Shaping a minibinder against ribonuclease VapC

The starting design is a 65-residue minibinder that lays its first and third helices, along with its opening loop, against a largely helical surface of the bacterial ribonuclease VapC. Every structure and binding outcome described here is computed, not measured.

Target sequence: MSEGFVADSSVGVAWAVPAQASAAADELLDRMAAGTPLVVPALWPFEVANSLLVLLRRKKLLAAERDRAIAALARLPLVVDDDGPRLALGTISELAAEHGLSVYDATYLELAVRRKLPLASRDEALRKAAQRCHVKLLL

Starting binder sequence: KKYKYMIKLLKYLVLPHNGGLTEESKELLKKLDELEKRYEERDEDEENEEDDEEFDELFERIINQ

Predicted complex (target, then binder):
């Protein structure tokens, strides 16, 4: 039961940013509290950091709010997958081309497929690609 | 109301990932739960400086564990 789930940056933002909060993302925290690991590619912290910076620049996030989001998200116990870089120019690129995804989105999909884990994402293109690959969606 | 969104994340961060609950963790969870309820019961316009100060204190305690 505690095999894990893969989440993209949209889920991290939903946990830590006022305008992005959702009950579906909060339910994933319940799974994590029950022992289900959060599994992410090494890319995840960079994407979360970039998302927060974009919101700050667009004035949709205050500087103090960004600082709090970073401090809290940095405390998450992540299971980090390190295989993405070696797969980036092969399997991940092929998957991205096949499903019309960015290479960054395909990294999450490849991880979910390879580890046979469900995926959580608010990105519609990634969610549809996951369905085509028979990856269970939690969000 | 502006800190309500993060309380669920903070509750998760208080939980032990390598052992059982400590007395401090139990106290923090209780305070977070009570604070969350007070935020949920307020009107959108209603502010409470004491609740916001309590949020800030709890946040710092949790982040600096």
């Amino acid at each position: 039961m505690s095999e894990g789930f893969v989440a993209d940056s949209s889920v991290g933002v939903a946990w830590a940013v006022p305008a992005q909060a959702s009950a579906a993302a909060d339910e994933l925290l319940d799974r994590m509290a029950a022992g289900t690991p959060l599994v992410v590619p090494a890319l995840w912290p960079f994407e979360v950091a970039n998302s927060l910076l974009v919101l700050l620049r667009r004035k949709k996030l205050l500087a103090a709010e960004r600082d709090r989001a970073i401090a809290a998200l940095a405390r998450l116990p992540l299971v980090v997958d390190d295989d993405g870089p070696r797969l980036a120019l092969g399997t991940i690129s092929e998957l991205a081309a096949e499903h019309g995804l960015s290479v960054y989105d395909a990294t999450y999909l490849e991880l979910a497929v390879r580890r046979k884990l469900p995926l959580a994402s608010r990105d519609e293109a990634l969610r549809k690609a996951a369905q085509r690959c028979h990856v269970k969606l939690l969000l | 109301k502006k800190y309500k969104y993060m309380i669920k994340l903070l509750k998760y961060l208080v939980l032990p990932h390598n052992g059982g609950l400590t007395e401090e963790s139990k106290e923090l969870l209780k305070k977070l739960d009570e604070l969350e309820k007070r935020y949920e019961e307020r009107d959108e316009d209603e502010e409470n400086e004491e609740d916001d100060e309590e949020f800030d204190e709890l946040f710092e305690r949790i982040i600096n564990q």

On the binder's first helix, L9 rests against target W15, A16, L29 and A72, Y12 covers target L29, M32, A33, L76 and P77, and L13 meets target A72, R75 and L76. On its third helix, F59 and I63 lie along target R68, A71 and A72. Target R68 also touches binder M6, hydrogen bonds with binder Y3 and forms a salt bridge with binder D56. Each step changes the binder, starting from the best design so far, and is compared with that design.

What happens with L9A+Y12F+D56Y+I62E? The design ranks far worse, and no reliable bound structure emerges. Alanine removes most of the leucine that reached target W15 and L29, while tyrosine cannot keep the salt bridge to target R68. Either loss could matter, but the four changes cannot be separated.

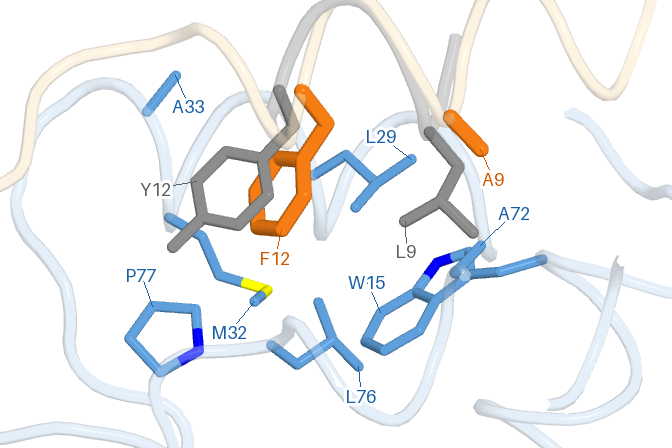
Y12F and L9A overlaid on the earlier pose near target W15, L29 and M32, with old side chains gray, new ones orange and target residues blue. These views use one predicted model apiece and draw its polar contacts as dashes; the text follows the consensus of the predictions, so the two can differ.

How does L9A+Y12E+L13E+D56R fare? It is predicted to destabilize the complex greatly, leaving the binder's placement uncertain. The glutamates bring charge to a mostly nonpolar patch, and the arginine would face target R68 with a like charge. Lost packing and repulsion are both plausible causes.

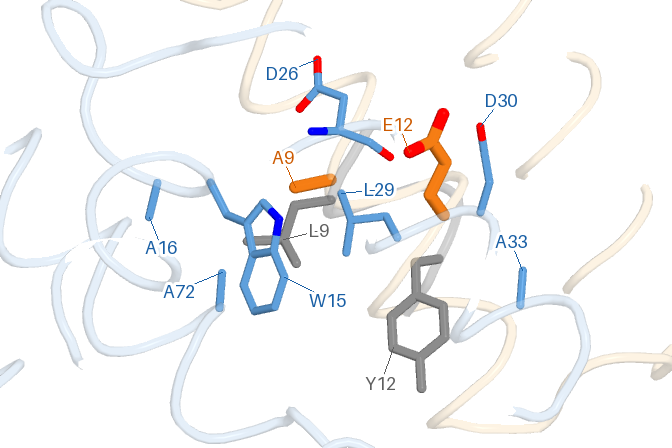
L9A and Y12E overlaid on the earlier pose near target W15, L29 and A33.

What does L13K do alone? Predicted affinity decreases sharply, and no dependable pose is found. The leucine lay against target A72, R75 and L76. Lysine probably loses that close fit and pays for partly burying its charge near the positive arginine.

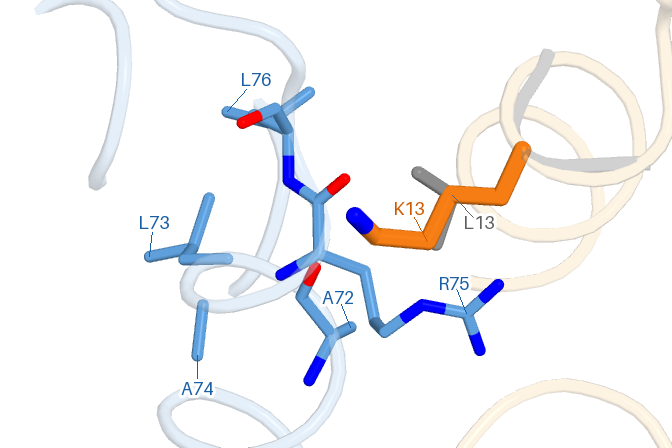
L13K overlaid on the earlier pose beside target A72, R75 and L76.

And I63Y, on the third helix? It ranks far worse, with no clear way of docking. The isoleucine sat against target A71 and A72 while its backbone hydrogen bonded to target R75. Alanines let a neighboring helix approach closely, so a long aromatic side chain may not fit between the two.

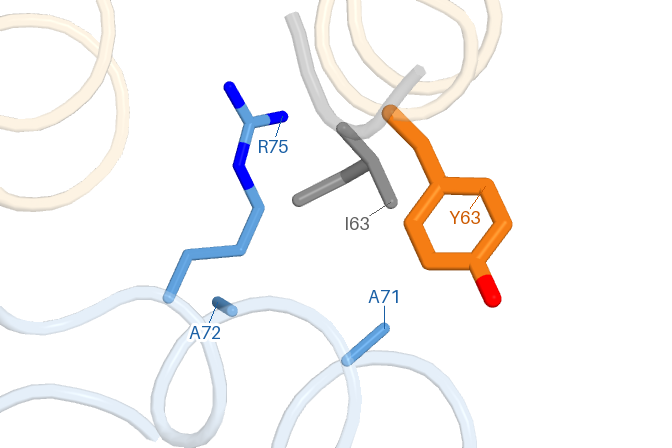
I63Y beside target A71, A72 and R75.

Where does M6F+K8Y+Y12Q+L13Y lead? It is predicted to destabilize the complex severely, and the binder cannot be placed with confidence. Rings replace the methionine by target A16 and R68, the lysine by target D26 and the leucine by target A72, while position 12 gives up its broad ring for a polar glutamine. Any of these could spoil the fit.

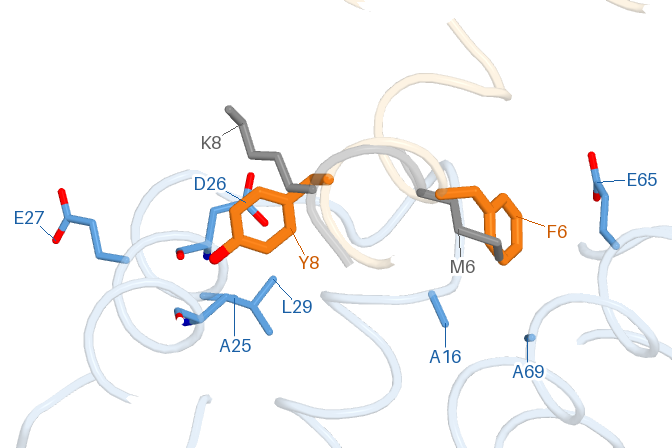
M6F and K8Y overlaid on the earlier pose near target A16, D26 and L29.

What follows from L9W? Predicted affinity decreases greatly, and the bound arrangement is unresolved. Tryptophan is hydrophobic like the leucine it replaces, but much larger. The likely lesson is that the space among target W15, A16, L29 and A72 has a size limit.

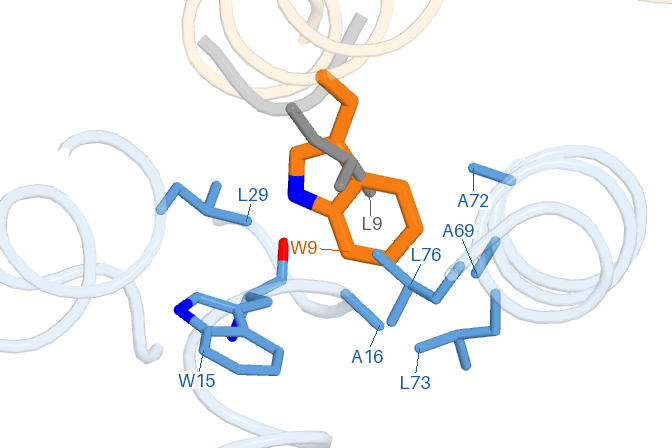
L9W among target W15, A16, L29 and A72.

What about L21K, in the loop after the first helix? It ranks better and becomes the best design so far. Neither residue keeps a lasting contact with the target, so the contacts do not explain the gain. Lysine may simply suit a water-facing loop better than leucine.

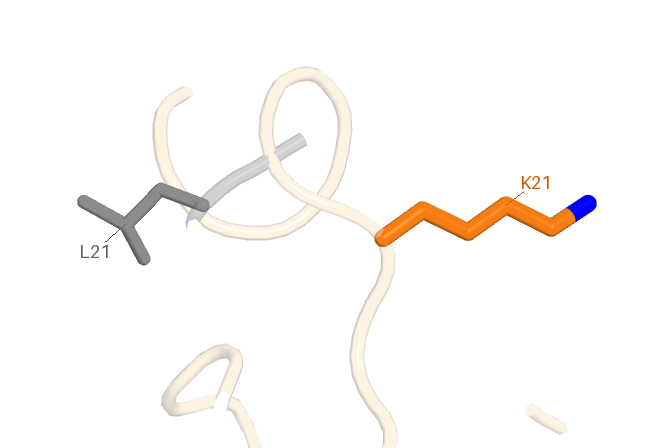
L21K, with the old binder overlaid on the new pose and no target residue near enough to draw.

How does Y3F+M6L+L13V+F59L compare? It ranks far worse and yields no trustworthy pose. Binder Y3 no longer holds the target consistently in the best design so far, but M6, L13 and F59 all do, together covering target A16, R68, A71, A72, R75 and L76. Their replacements are nonpolar but shorter, and may fail to reach that surface.

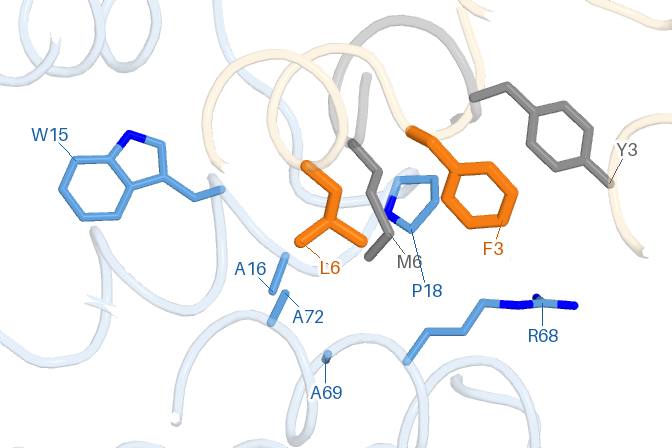
M6L and Y3F near target A16, P18 and R68.

What comes of Y3D+L9I+Y12F+D56E? Predicted affinity increases, and all four changes are carried forward. Binder I9 keeps target W15 and A72, trading A16 and L29 for L76, which binder L13 releases. Binder F12 covers the same residues as the tyrosine, suggesting that the hydroxyl is dispensable. Binder D3 grazes target P18 and A21, and E56 gives up a faint contact with target R68, against which binder F55 now rests. Better nonpolar packing is a reasonable guess, though no single change can claim the gain.

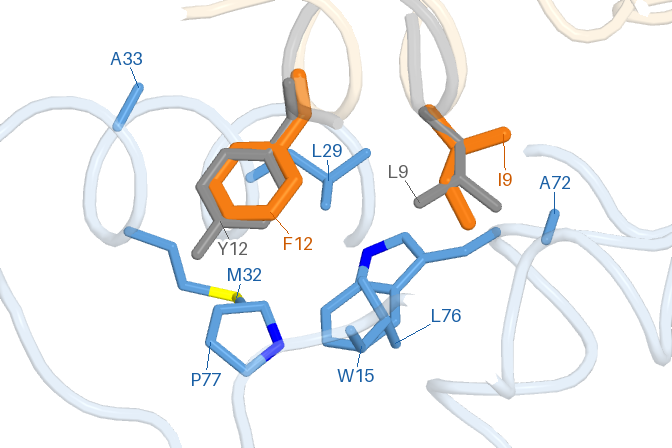
Y12F and L9I against target W15, L29, M32, A72 and L76.

What is the effect of K2L+M6Y+L15V+F55W? It is predicted to destabilize the complex greatly. Binder position 2 lets go of target P18 and A19, and position 15 of target A33. Binder Y6 keeps target A16 but moves from R68 to P18. Although W55 stays on target R68 and binder D3 and H17 add contacts, F59 loses target A71. The new contacts apparently cannot make up for the lost ones.

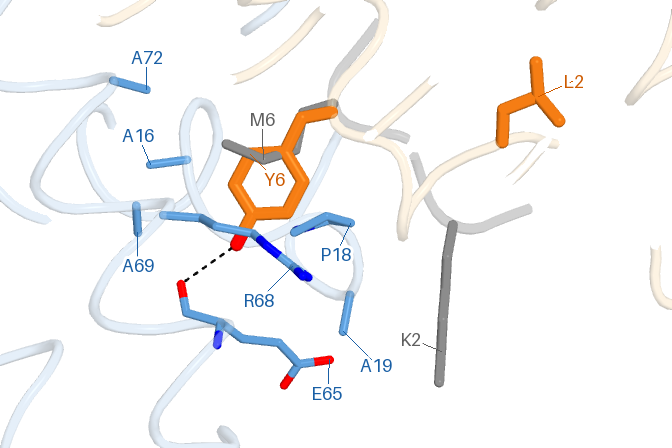
M6Y and K2L near target A16, P18, A19 and R68.

And D3L+K4M+L13M+F55Q? The design ranks far worse, without a credible bound structure. Binder D3 and K4 only brushed the target, so suspicion falls more on the other two changes. Methionine alters the shape presented to target A72 and R75, and glutamine removes the ring that lay on target R68.

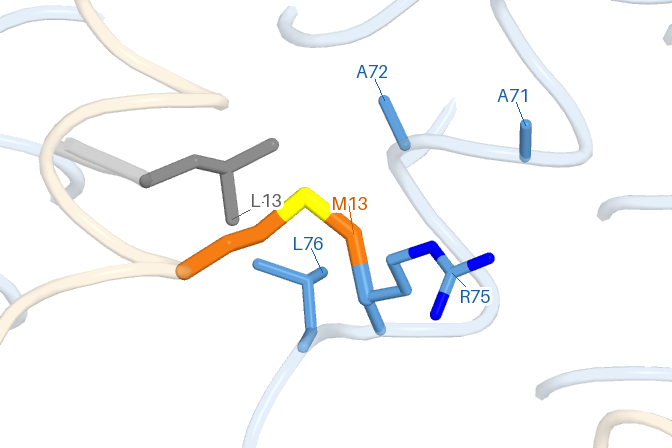
L13M beside target A72, R75 and L76.

How does M6Y+F12V+L15Y+E56Q turn out? Predicted affinity decreases sharply, even as polar contacts appear. Binder Y6 hydrogen bonds to the backbone of target A16 and E65, while target R68 gains a hydrogen bond from binder Q56 and a salt bridge from binder D3. Positions 12 and 15 keep their neighbors, but valine offers far less surface than phenylalanine, and binder L13 and I63 both leave target A72. Close nonpolar packing seems to be worth more here than the added bonds.

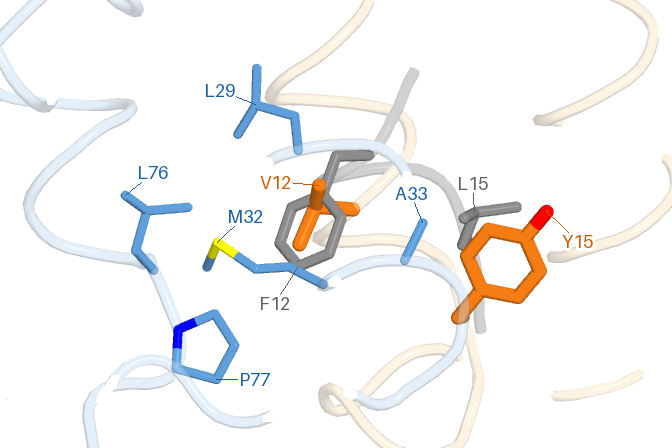
F12V and L15Y near target L29, M32, A33 and P77.

What does L15K+P16I+N18E+D43E do? It is predicted to stabilize the complex, giving a new best design so far. Binder I16 reaches target P77, where proline had no lasting contact. Binder K15 only skims target D30 and A33, whereas leucine rested on A33, and positions 18 and 43 remain off the interface. Isoleucine may extend the nonpolar face, and removing proline may steady the helix, but these effects are not isolated.

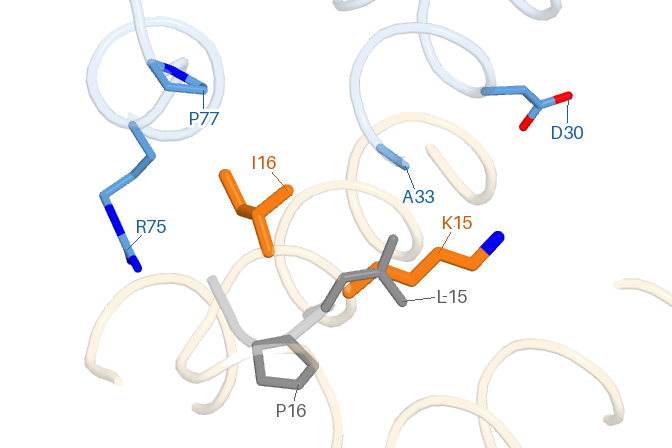
L15K and P16I near target D30, A33 and P77.

Where does D3I+I9Y+F59W+Q65L land? It ranks far worse. Binder Y9 adds target L29 and L76 and a hydrogen bond to the backbone of A72, yet binder L13 and I63 lose A72, W59 loses target A71, and F55 leaves target R68. Positions 3 and 65 make little contact either way. The larger rings may prop the helices away from the target, which would agree with L9W.

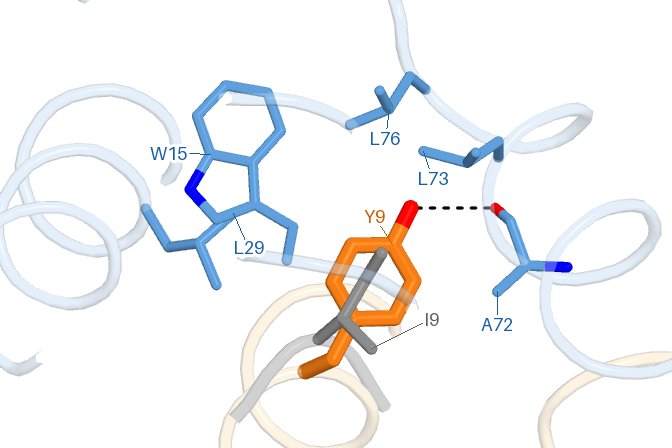
I9Y among target W15, L29, A72 and L76.

What if four starting residues return, in D3Y+I9L+F12Y+I16P? Predicted affinity decreases greatly. Binder P16 gives up target P77, L9 trades target A72 for L29, and Y12 keeps the same neighbors. Binder Y3 settles on target R68 as F55 leaves it, and Y5 gains target A16, V17 and P18. The result supports the replaced residues as a group, without singling one out.

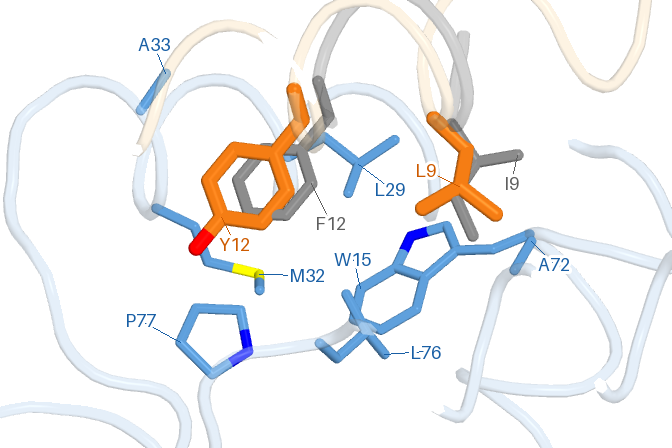
F12Y and I9L near target W15, L29, A72 and P77.

What happens with K4I+F12Y+L13S+F59M? It is predicted to destabilize the complex severely, and the docking becomes uncertain. Serine is small and polar, a poor stand-in for the leucine on target A72 and R75, and methionine removes the ring lying on target R68 and A71. These look like costlier changes than altering the peripheral K4 or adding a hydroxyl at position 12.

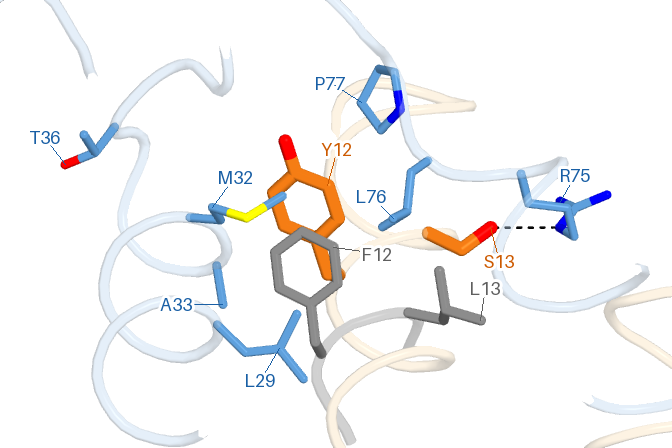
F12Y and L13S near target M32, R75, L76 and P77.

How about D3N+F12L+L13E+K15L? It ranks far worse, with no convincing placement on the target. Binder D3 and K15 touched only lightly, but leucine shrinks the broad contact at position 12, and glutamate puts a charge beside target A72. Glutamate could in principle pair with target R75, yet neither step containing L13E suggests that this helps.

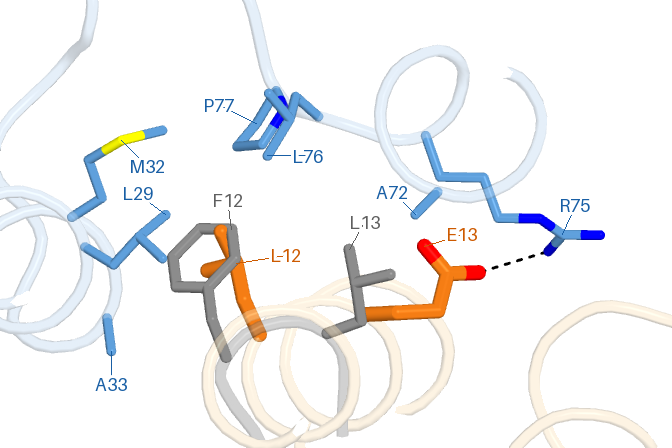
F12L and L13E near target L29, A72, R75 and L76.

What does M6L+F12Y+L13Y+E56D bring? Predicted affinity decreases. Binder Y13 keeps its packing and hydrogen bonds to the backbone of target A72 and L76, while binder D56 and K15 form salt bridges with target R68 and D30, respectively. Position 12 keeps its neighbors. However, L6 trades target R68 for P18, I9 loses target W15, and I16 loses target P77. Again, added polar bonds appear not to repay lost packing.

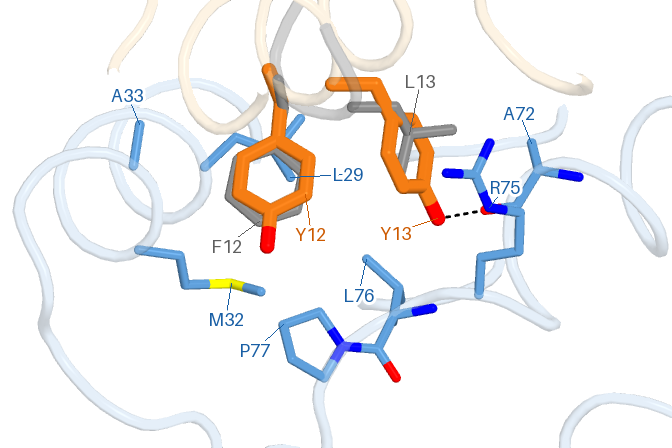
F12Y and L13Y near target A72, R75, L76 and P77.

The best design overall carries Y3D+L9I+Y12F+L15K+P16I+N18E+L21K+D43E+D56E. It ranks far better than the start, and its interface is predicted with confidence.

Final binder sequence: KKDKYMIKILKFLVKIHEGGKTEESKELLKKLDELEKRYEEREEDEENEEDDEEFEELFERIINQ

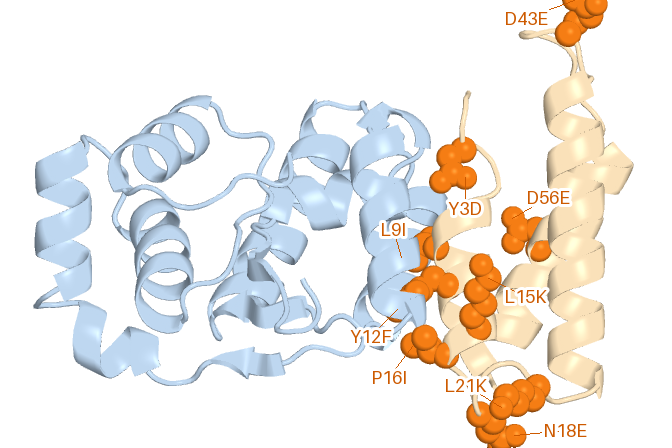
The final complex, with the target pale blue, the binder pale orange and side chains that differ from the start as orange spheres.

What, then, does VapC want from a binder? The predictions favor a closely fitted nonpolar face on the first helix: a medium aliphatic residue at position 9 against target W15 and A72, phenylalanine at 12 over target L29, M32, A33, L76 and P77, leucine at 13 against target A72 and R75, and isoleucine at 16 on target P77. Binder M6 spans target A16 and R68, and K8 lies by target D26. On the third helix, they favor phenylalanines at 55 and 59 along target R68 and a compact isoleucine at 63 on target A71 and A72, with the backbone of 62 and 63 hydrogen bonding to target R75.

The clearest predicted penalties, each from a single change, are for large rings at binder positions 9 and 63 and a positive charge at 13. Every design that replaces L13 ranks lower, although most of that evidence comes from combined changes. The predictions accept added charge in loops away from the target, and they disfavor hydrogen bonds or salt bridges gained at the expense of the central packing.